# Editing a minibinder against a Chitinophaga metallophosphoesterase

The starting design is a 72-residue helical minibinder that lays its second helix across a metallophosphoesterase family protein from Chitinophaga.

Target: MKNVIAYITDPHLDEAGLANFPVNVREDMKNMLQEVHAAGIKNVVIGGDIGDKASHTFTFDLLRQYAGSVKLTLGNHDKFKEVITYYNPLPSGREEMYYSEEHNGYKHIFLDSSAEEISAAQLEWFKQEMQTNKKVILFVHHPILGVNAEVDRAFPLKGRDDIAAVLQQHPNNVYIFCGHLHLDDEQTQGHIQQYVTPAVSVQFVKDAATLEMDHKFFGYRIIEINDDGIDTEVMLKQRS

Starting design: KLSLDELNKKDGGDNPKVQAEWQQFATNFSIFELGYTLEHGHITQEQYDALVKALKEKDFEKFKEIIKEIHK

The predicted pose of the binder on its target:
Amino acid sequence: MKNVIAYITDPHLDEAGLANFPVNVREDMKNMLQEVHAAGIKNVVIGGDIGDKASHTFTFDLLRQYAGSVKLTLGNHDKFKEVITYYNPLPSGREEMYYSEEHNGYKHIFLDSSAEEISAAQLEWFKQEMQTNKKVILFVHHPILGVNAEVDRAFPLKGRDDIAAVLQQHPNNVYIFCGHLHLDDEQTQGHIQQYVTPAVSVQFVKDAATLEMDHKFFGYRIIEINDDGIDTEVMLKQRS
Amino acid sequence: KLSLDELNKKDGGDNPKVQAEWQQFATNFSIFELGYTLEHGHITQEQYDALVKALKEKDFEKFKEIIKEIHK
Repeated sequence: MKNVIAYITDPHLDEAGLANFPVNVREDMKNMLQEVHAAGIKNVVIGGDIGDKASHTFTFDLLRQYAGSVKLTLGNHDKFKEVITYYNPLPSGREEMYYSEEHNGYKHIFLDSSAEEISAAQLEWFKQEMQTNKKVILFVHHPILGVNAEVDRAFPLKGRDDIAAVLQQHPNNVYIFCGHLHLDDEQTQGHIQQYVTPAVSVQFVKDAATLEMDHKFFGYRIIEINDDGIDTEVMLKQRS
Repeated sequence: KLSLDELNKKDGGDNPKVQAEWQQFATNFSIFELGYTLEHGHITQEQYDALVKALKEKDFEKFKEIIKEIHK
């Protein structure tokens, strides 16, 4: 049975760091979700770096109106205590936004990298969740496998090697979906495939000799989940 | 399907004014990202100040040097 997810990440809504870019991310986010809905996609995952606190009412009203399932992970611009008041998938007493779901032959795991590290409690929980023979889809804001990009080289997620080591021991395929880098990238290490997704906001120019950004495009990712594995593609949208 | 690099080049990537605009945006965004890393305690104020200075001066070799020292 085919399941389709729209993976949408790094909108950075109303953030001061993006105030000088000639973009309207609120309108882009609305139009993108309308397109995703018109394509019949029922499942949305928000990859993190959602936006400034001032945008949260707009953002979560928009997401609650989506005719389907919405899940999320937190990025390094997000604060757990701010987001949890709008979206709470967690068991009692958890203070980081990590959780899991089971879907037929797949386990979906959502990690919280918003502190720019993986906490000891989260790593221990992750080890328990990985005691399965299912294929694994991992949603995490930061890349677990290294990416040849200046942002990833400068500030790699602290603790990602511990996550990678657990994944390397997993007996089935692993698919990682992340954002953070605002670019399109794919990494493969054995049975582990990692997909970095372009931002809703603005992009870093991949393979540039210096830090460069592009505000002319935004994007999201379509993930098609089949019995045998996944197919995925990036959807790029040009701004006027 | 074009890559972001191909789209960027097609949209005037070699034009000096467009390149300067994109470099300014990248610098401003990188400084904002460094602010979160400082807030989360993964760099010191001194390291933050040095990295910001290097970015503002477009001294990317100094920026990379500081990063290497941080990760030692």

All structures and changes in binding here come from computation, not measurement.

Along helix 2, binder W22, A26 and F29 gather around target M213, while E33, T37 and H40 meet a polar patch of target N76, H77 and E116. Helix 1 rests near target Q203 and F217, and helix 4 reaches target A154. Edits always refer to binder positions.

## Mutant 1: N8H

N8, in helix 1, only grazes target V205. As far as predicted binding goes, N8H is detrimental. The mutant has no reliable placement on the target, and so faint an original contact doesn't explain why. The starting design stays.

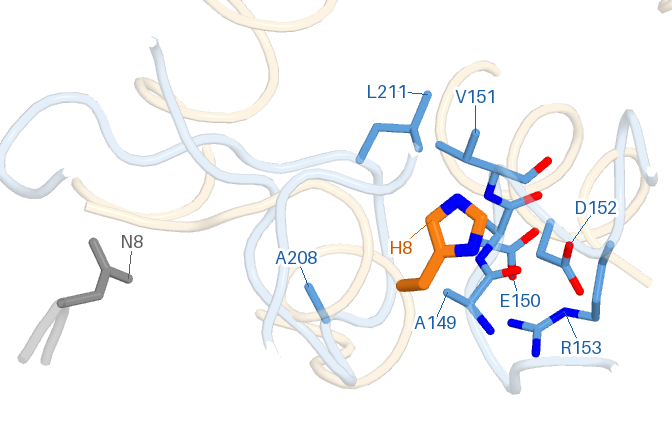
N8H overlaid on the earlier pose, with the old side chain gray, the new one orange, and target residues including E150, R153 and L211 blue. The close-ups each come from a single predicted structure, whose polar contacts are dashed; the discussion ignores those that don't recur across predictions.

## Mutant 2: I67V

I67, in helix 4, rests against target A154. The I67V mutant is expected to keep the affinity of the starting design. Valine still reaches A154, so isoleucine's extra carbon seems to add little. The edit isn't kept.

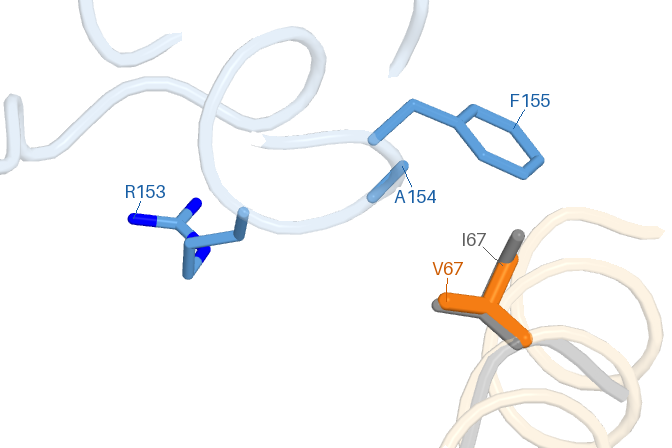
I67V beside target R153, A154 and F155.

## Mutant 3: T37H

T37, in helix 2, hydrogen-bonds to target E116 through both backbone and side chain. With T37H in place, the binder is predicted to hold more loosely, so threonine stays. No dependable pose emerges, but a bulky ring may be unable to stand in for the small hydroxyl beside that carboxylate.

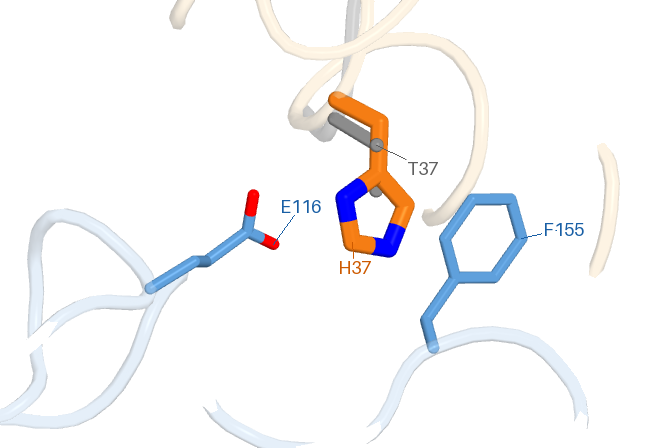
T37H with target E116 and F155.

## Mutant 4: D11E+H71F

D11, in helix 1, has no lasting target contact. H71, in helix 4, hydrogen-bonds to the backbone of target A154 and leans on P156. In modelled binding, the starting design has the advantage over D11E+H71F, whose position is uncertain. Phenylalanine cannot make histidine's hydrogen bond, a plausible cost, though neither edit is tested alone.

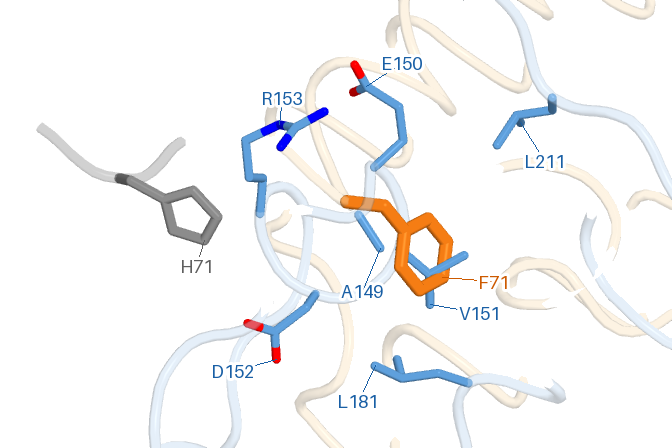
H71F overlaid on the earlier pose, near target E150, R153 and L181.

## Mutant 5: D11Y+H40Q

D11 has no regular partner, whereas H40, in helix 2, nestles against target N76, A115 and E116 and hydrogen-bonds to the last. For predicted binding, D11Y+H40Q is harmful and is dropped. There is no trustworthy pose to inspect. Flexible glutamine may fill the site less well than a ring, but the tyrosine could also be responsible.

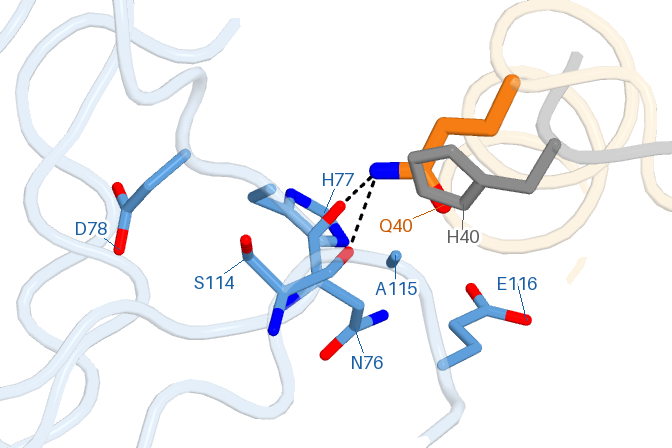
H40Q among target N76, H77, A115 and E116.

## Mutant 6: E33Q+I43Y

E33, in helix 2, hydrogen-bonds to target N76 and H77 but lies near the like-charged target D49. Loop residue I43 makes no consistent contact. E33Q+I43Y is predicted to lose affinity, and it finds no settled pose. Removing the charge should ease any repulsion, so perhaps the carboxylate's hydrogen bonds matter more, or the tyrosine disturbs the binder. Neither edit is kept.

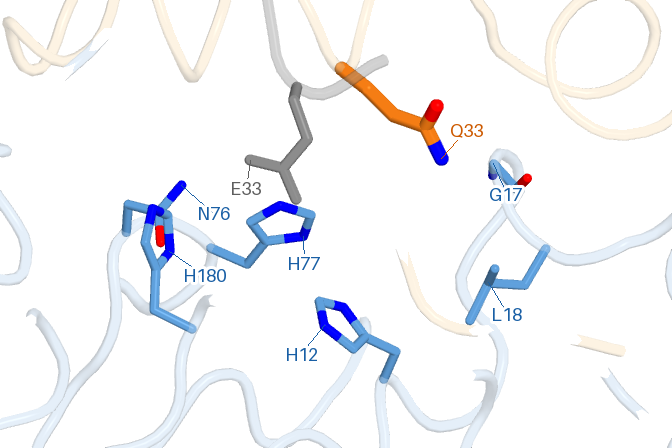
E33Q overlaid on the earlier pose, with target H12, N76, H77 and H180.

## Mutant 7: D11N+E33L

This pair again changes the unengaged D11 and the glutamate that bonds to target N76 and H77. With D11N+E33L, the modelled binder holds more weakly, and the starting design stands. The geometry is unresolved, but leucine offers those polar partners no side-chain hydrogen bonds. Both E33 replacements point toward a preference for glutamate, although each has a companion edit.

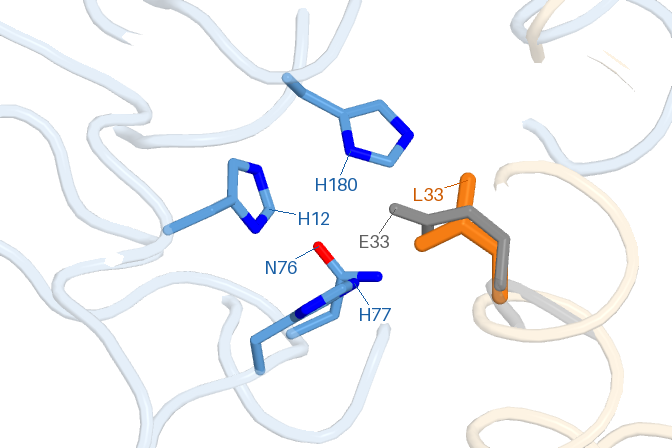
E33L overlaid on the earlier pose, with target H12, N76, H77 and H180.

## Mutant 8: E39I

E39, late in helix 2, forms a salt bridge with target K79. Between E39I and the starting design, predicted binding favors the starting design. The mutant cannot be placed with confidence. A greasy, branched side chain probably suits this spot beside a lysine less well than a flexible polar one.

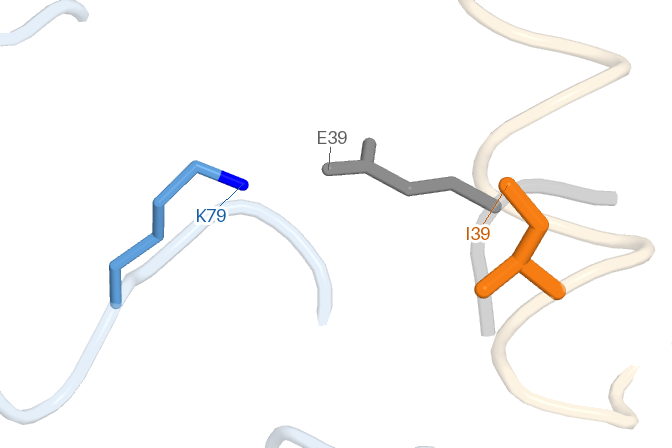
E39I overlaid on the earlier pose, beside target K79.

## Mutant 9: K1M

K1, at the binder's N-terminus, has no persistent contact with the target. Where computed binding is concerned, K1M is beneficial, and this becomes the best design so far.

Methionine finds no steady partner either. Elsewhere, binder H40 gains a hydrogen bond to the backbone of target S114, and binder F32 trades target A16 for H77. The local contacts don't explain the gain.

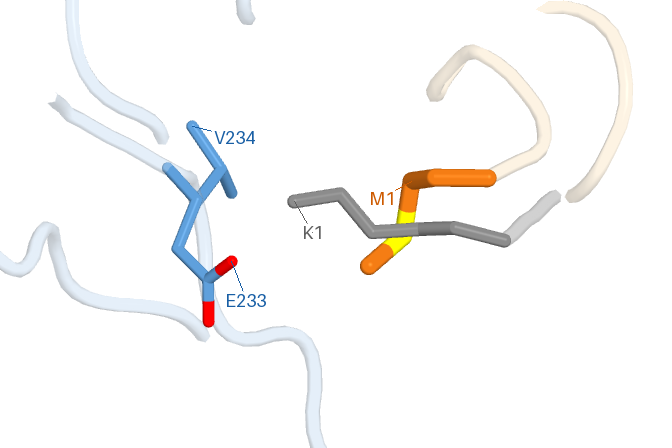
K1M with target E233 and V234.

## Mutant 10: D5Q+A26L

D5, in helix 1, has no stable contact at this stage, while A26, in helix 2, sits against target E212 and M213. D5Q+A26L is expected to lose a great deal of affinity and is discarded. No convincing pose remains. Leucine probably overfills a spot where the helix runs close to the target, though D5Q may contribute.

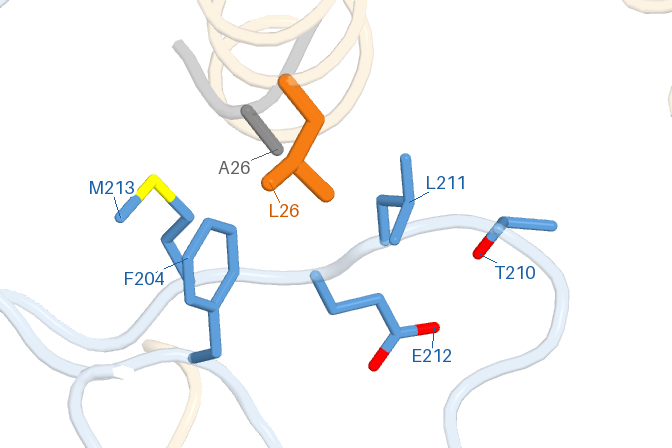
A26L with target F204, L211, E212 and M213.

## Mutant 11: F29L

F29, midway along helix 2, now contacts target G17, L18, H182, F204 and M213. Once F29L is made, the binder is predicted to bind more loosely. Its pose shifts, leaving leucine just brushing target V151 and F155. The broad aromatic ring appears to anchor the helix in a largely nonpolar pocket, and F29 stays.

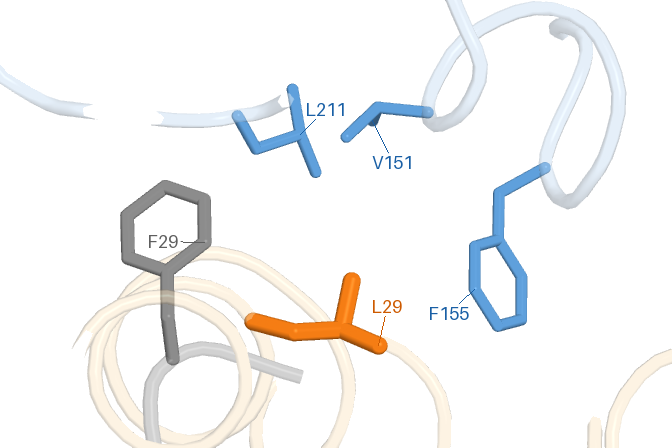
F29L with the old binder overlaid on the new pose, near target V151, F155 and L211.

## Mutant 12: N8Q+S30A

N8 now lies against target V205 and D214, and S30, in helix 2, skims target F204 and L211. Against the best design so far, N8Q+S30A has a large advantage in predicted binding. Both edits are carried forward with K1M.

Q8 keeps the packing and adds a hydrogen bond to target D214, plausibly through its longer reach. A30 lightly touches target F155 and L211, and alanine suits both a helix and nonpolar neighbors. Binder D5 also gains a salt bridge with target K206. Either edit, or both, could account for the improvement.

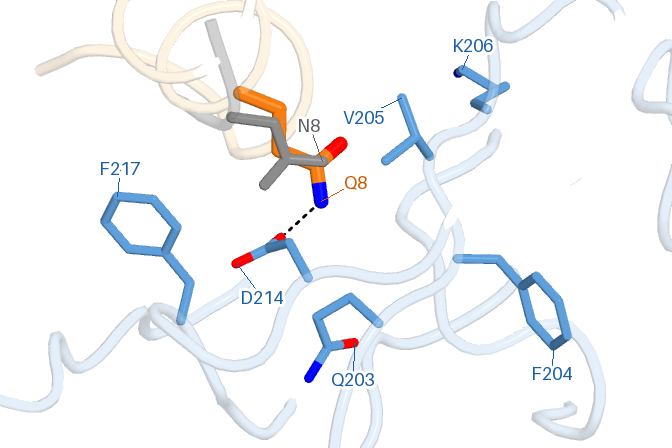
N8Q with target V205, K206, D214 and F217.

## Mutant 13: S3D+Y36H

S3, in the opening loop, grazes target L236, and Y36, in helix 2, rests on target H77. As far as modelled binding goes, S3D+Y36H is neutral and isn't adopted.

H36 hydrogen-bonds to target H77 and the backbone of N76, while D3 has no regular contact. Binder L4 loses some packing and D5 loses its salt bridge, so gains and losses may cancel.

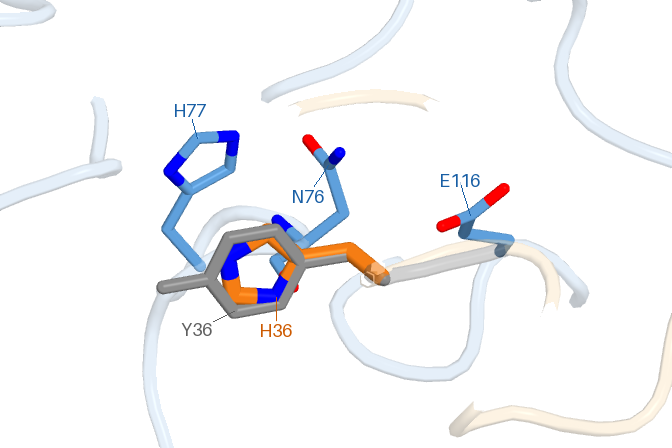
Y36H beside target N76, H77 and E116.

## Mutant 14: Q8H+L34W

Q8 touches target V205 and hydrogen-bonds to D214, while L34, in helix 2, lies on target F155. Q8H+L34W is predicted to gain affinity, making it the best design so far.

H8 preserves glutamine's contacts, W34 spreads over target A154 and F155, and binder K64 gains a salt bridge with target E150. Tryptophan's larger nonpolar face is a tempting explanation, but it isn't tested separately. Note that H8 was unfavorable in the starting design, so its effect seems to depend on the surrounding sequence.

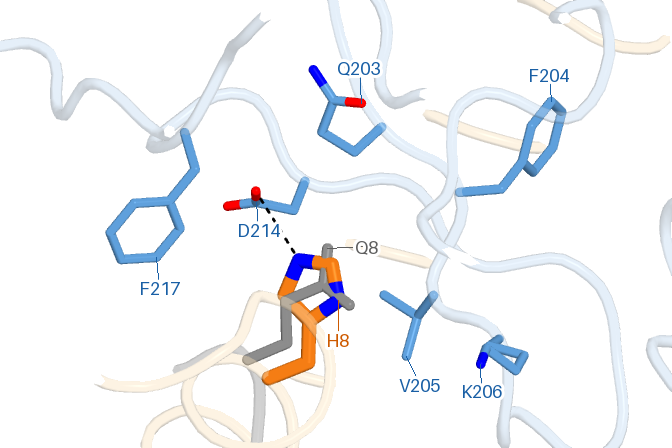
Q8H with target V205, K206, D214 and F217.

## Mutant 15: L4Y+Y36I

L4, in helix 1, fits against target P198, Q203, F217 and L236, and Y36 touches target H77. With L4Y+Y36I, the binder is expected to bind about as before, so neither edit is kept.

Y4 also reaches target L183 and D184 and hydrogen-bonds to the backbones of H182 and F204, while I36 still meets target H77. Lost salt bridges to target K206 and K216, and binder H40's lost bond to target E116, may offset these additions.

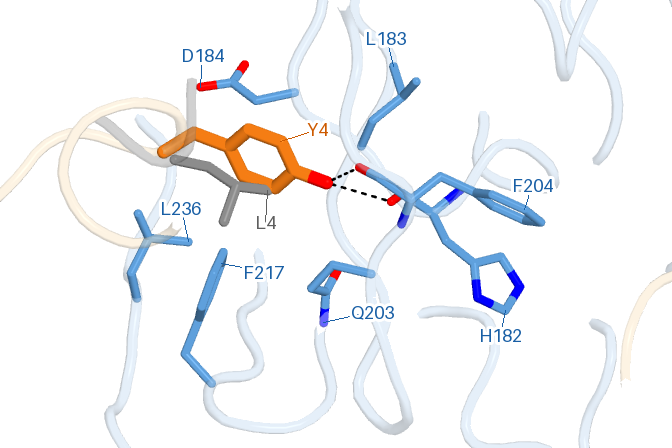
L4Y among target H182, L183, D184, F204 and F217.

## Mutant 16: Q23M+A26H

Q23, in helix 2, hydrogen-bonds to target E212, and A26 tucks against target L211, E212 and M213. In computed binding, the best design so far beats Q23M+A26H by a wide margin.

M23 makes no lasting contact. H26 bonds to the backbone of target M213 but loses L211 and E212, and binder L4 sheds much of its packing. As with A26L, crowding is a reasonable suspect, here confounded by the loss of Q23's hydrogen bond.

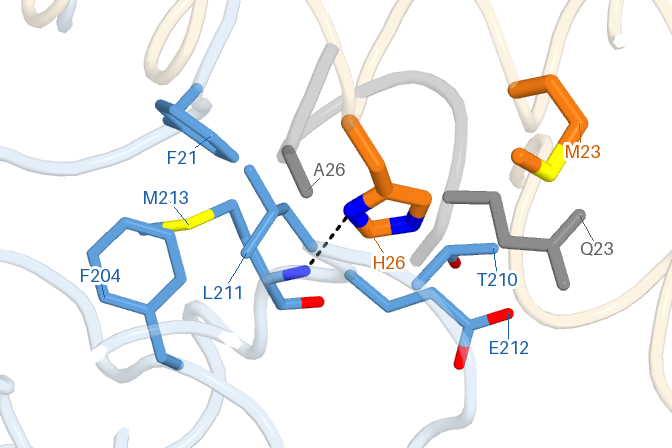
Q23M+A26H with target F21, L211, E212 and M213.

## Mutant 17: L4M

L4 occupies the patch formed by target P198, Q203, F217 and L236. For predicted binding, L4M is neutral, and leucine stays. Methionine extends to target L183 and D184, but binder D5 and D11 lose their salt bridges to target K206 and K216. Like tyrosine, it seems to trade one set of helix 1 contacts for another.

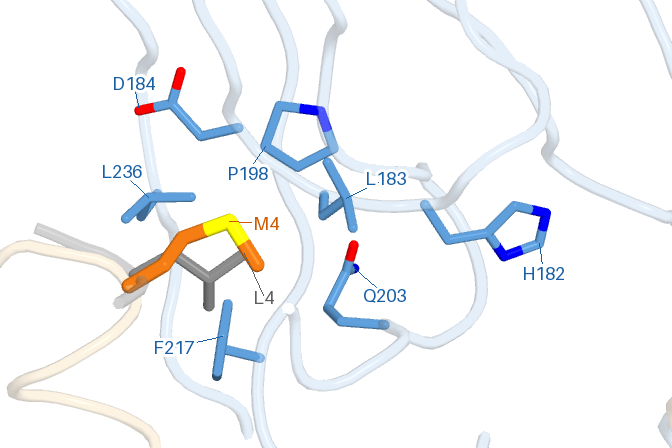
L4M among target L183, D184, P198, F217 and L236.

## Mutant 18: Y36F+E39Q

Y36 leans on target H77, and E39 pairs with target K79. Y36F+E39Q is predicted to match the affinity of the best design so far and isn't carried forward.

F36 keeps the contact with target H77, suggesting the hydroxyl is dispensable. Q39 only brushes target K79. Read alongside E39I, this hints that a polar, helix-friendly side chain matters more here than the salt bridge.

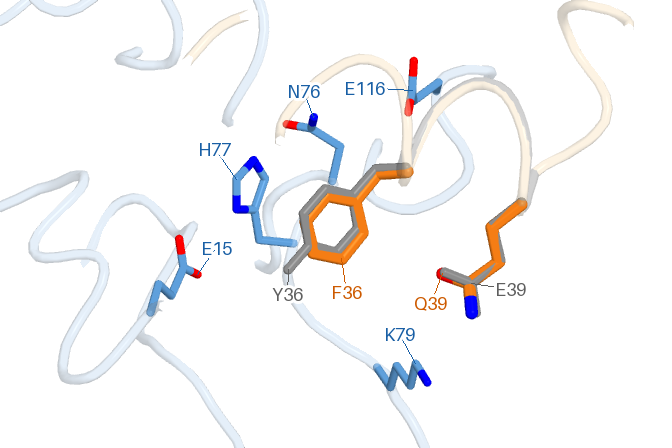
Y36F+E39Q with target E15, H77 and K79.

## What this target wants from a binder

The best design overall is mutant 14, which carries K1M+N8H+S30A+L34W relative to the start. It is predicted to bind far better than the starting design, with a confidently modelled interface.

Final design: MLSLDELHKKDGGDNPKVQAEWQQFATNFAIFEWGYTLEHGHITQEQYDALVKALKEKDFEKFKEIIKEIHK

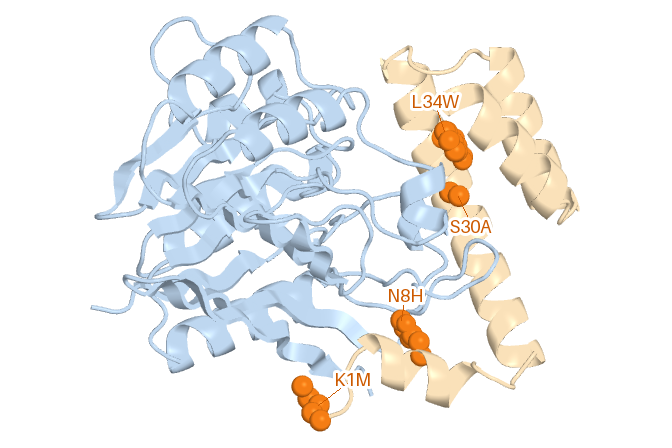
The final complex, with the target pale blue, the binder pale orange and side chains that differ from the start as orange spheres.

The predictions favor an interface built on binder helix 2, with aromatic F29 in the pocket by target F204 and M213, and a small residue at 26. Toward target N76, H77 and E116, they favor keeping the hydrogen-bonding E33, T37 and H40. Of these positions, only 29 and 37 are tested alone.

The higher-ranked designs add a hydrogen-bond donor at binder position 8 for target D214 and alanine at 30, and the best places tryptophan at 34 over target A154 and F155. These edits arrive in pairs, and the benefit of M1 remains unexplained.

Binder positions 4 and 36 tolerate several sizeable side chains, with extra contacts bringing no predicted gain, and 39 appears to accept glutamate or glutamine. The predictions argue against bulk at 26, shrinking 29 to leucine, histidine at 37, and nonpolar replacements at 33 or 39.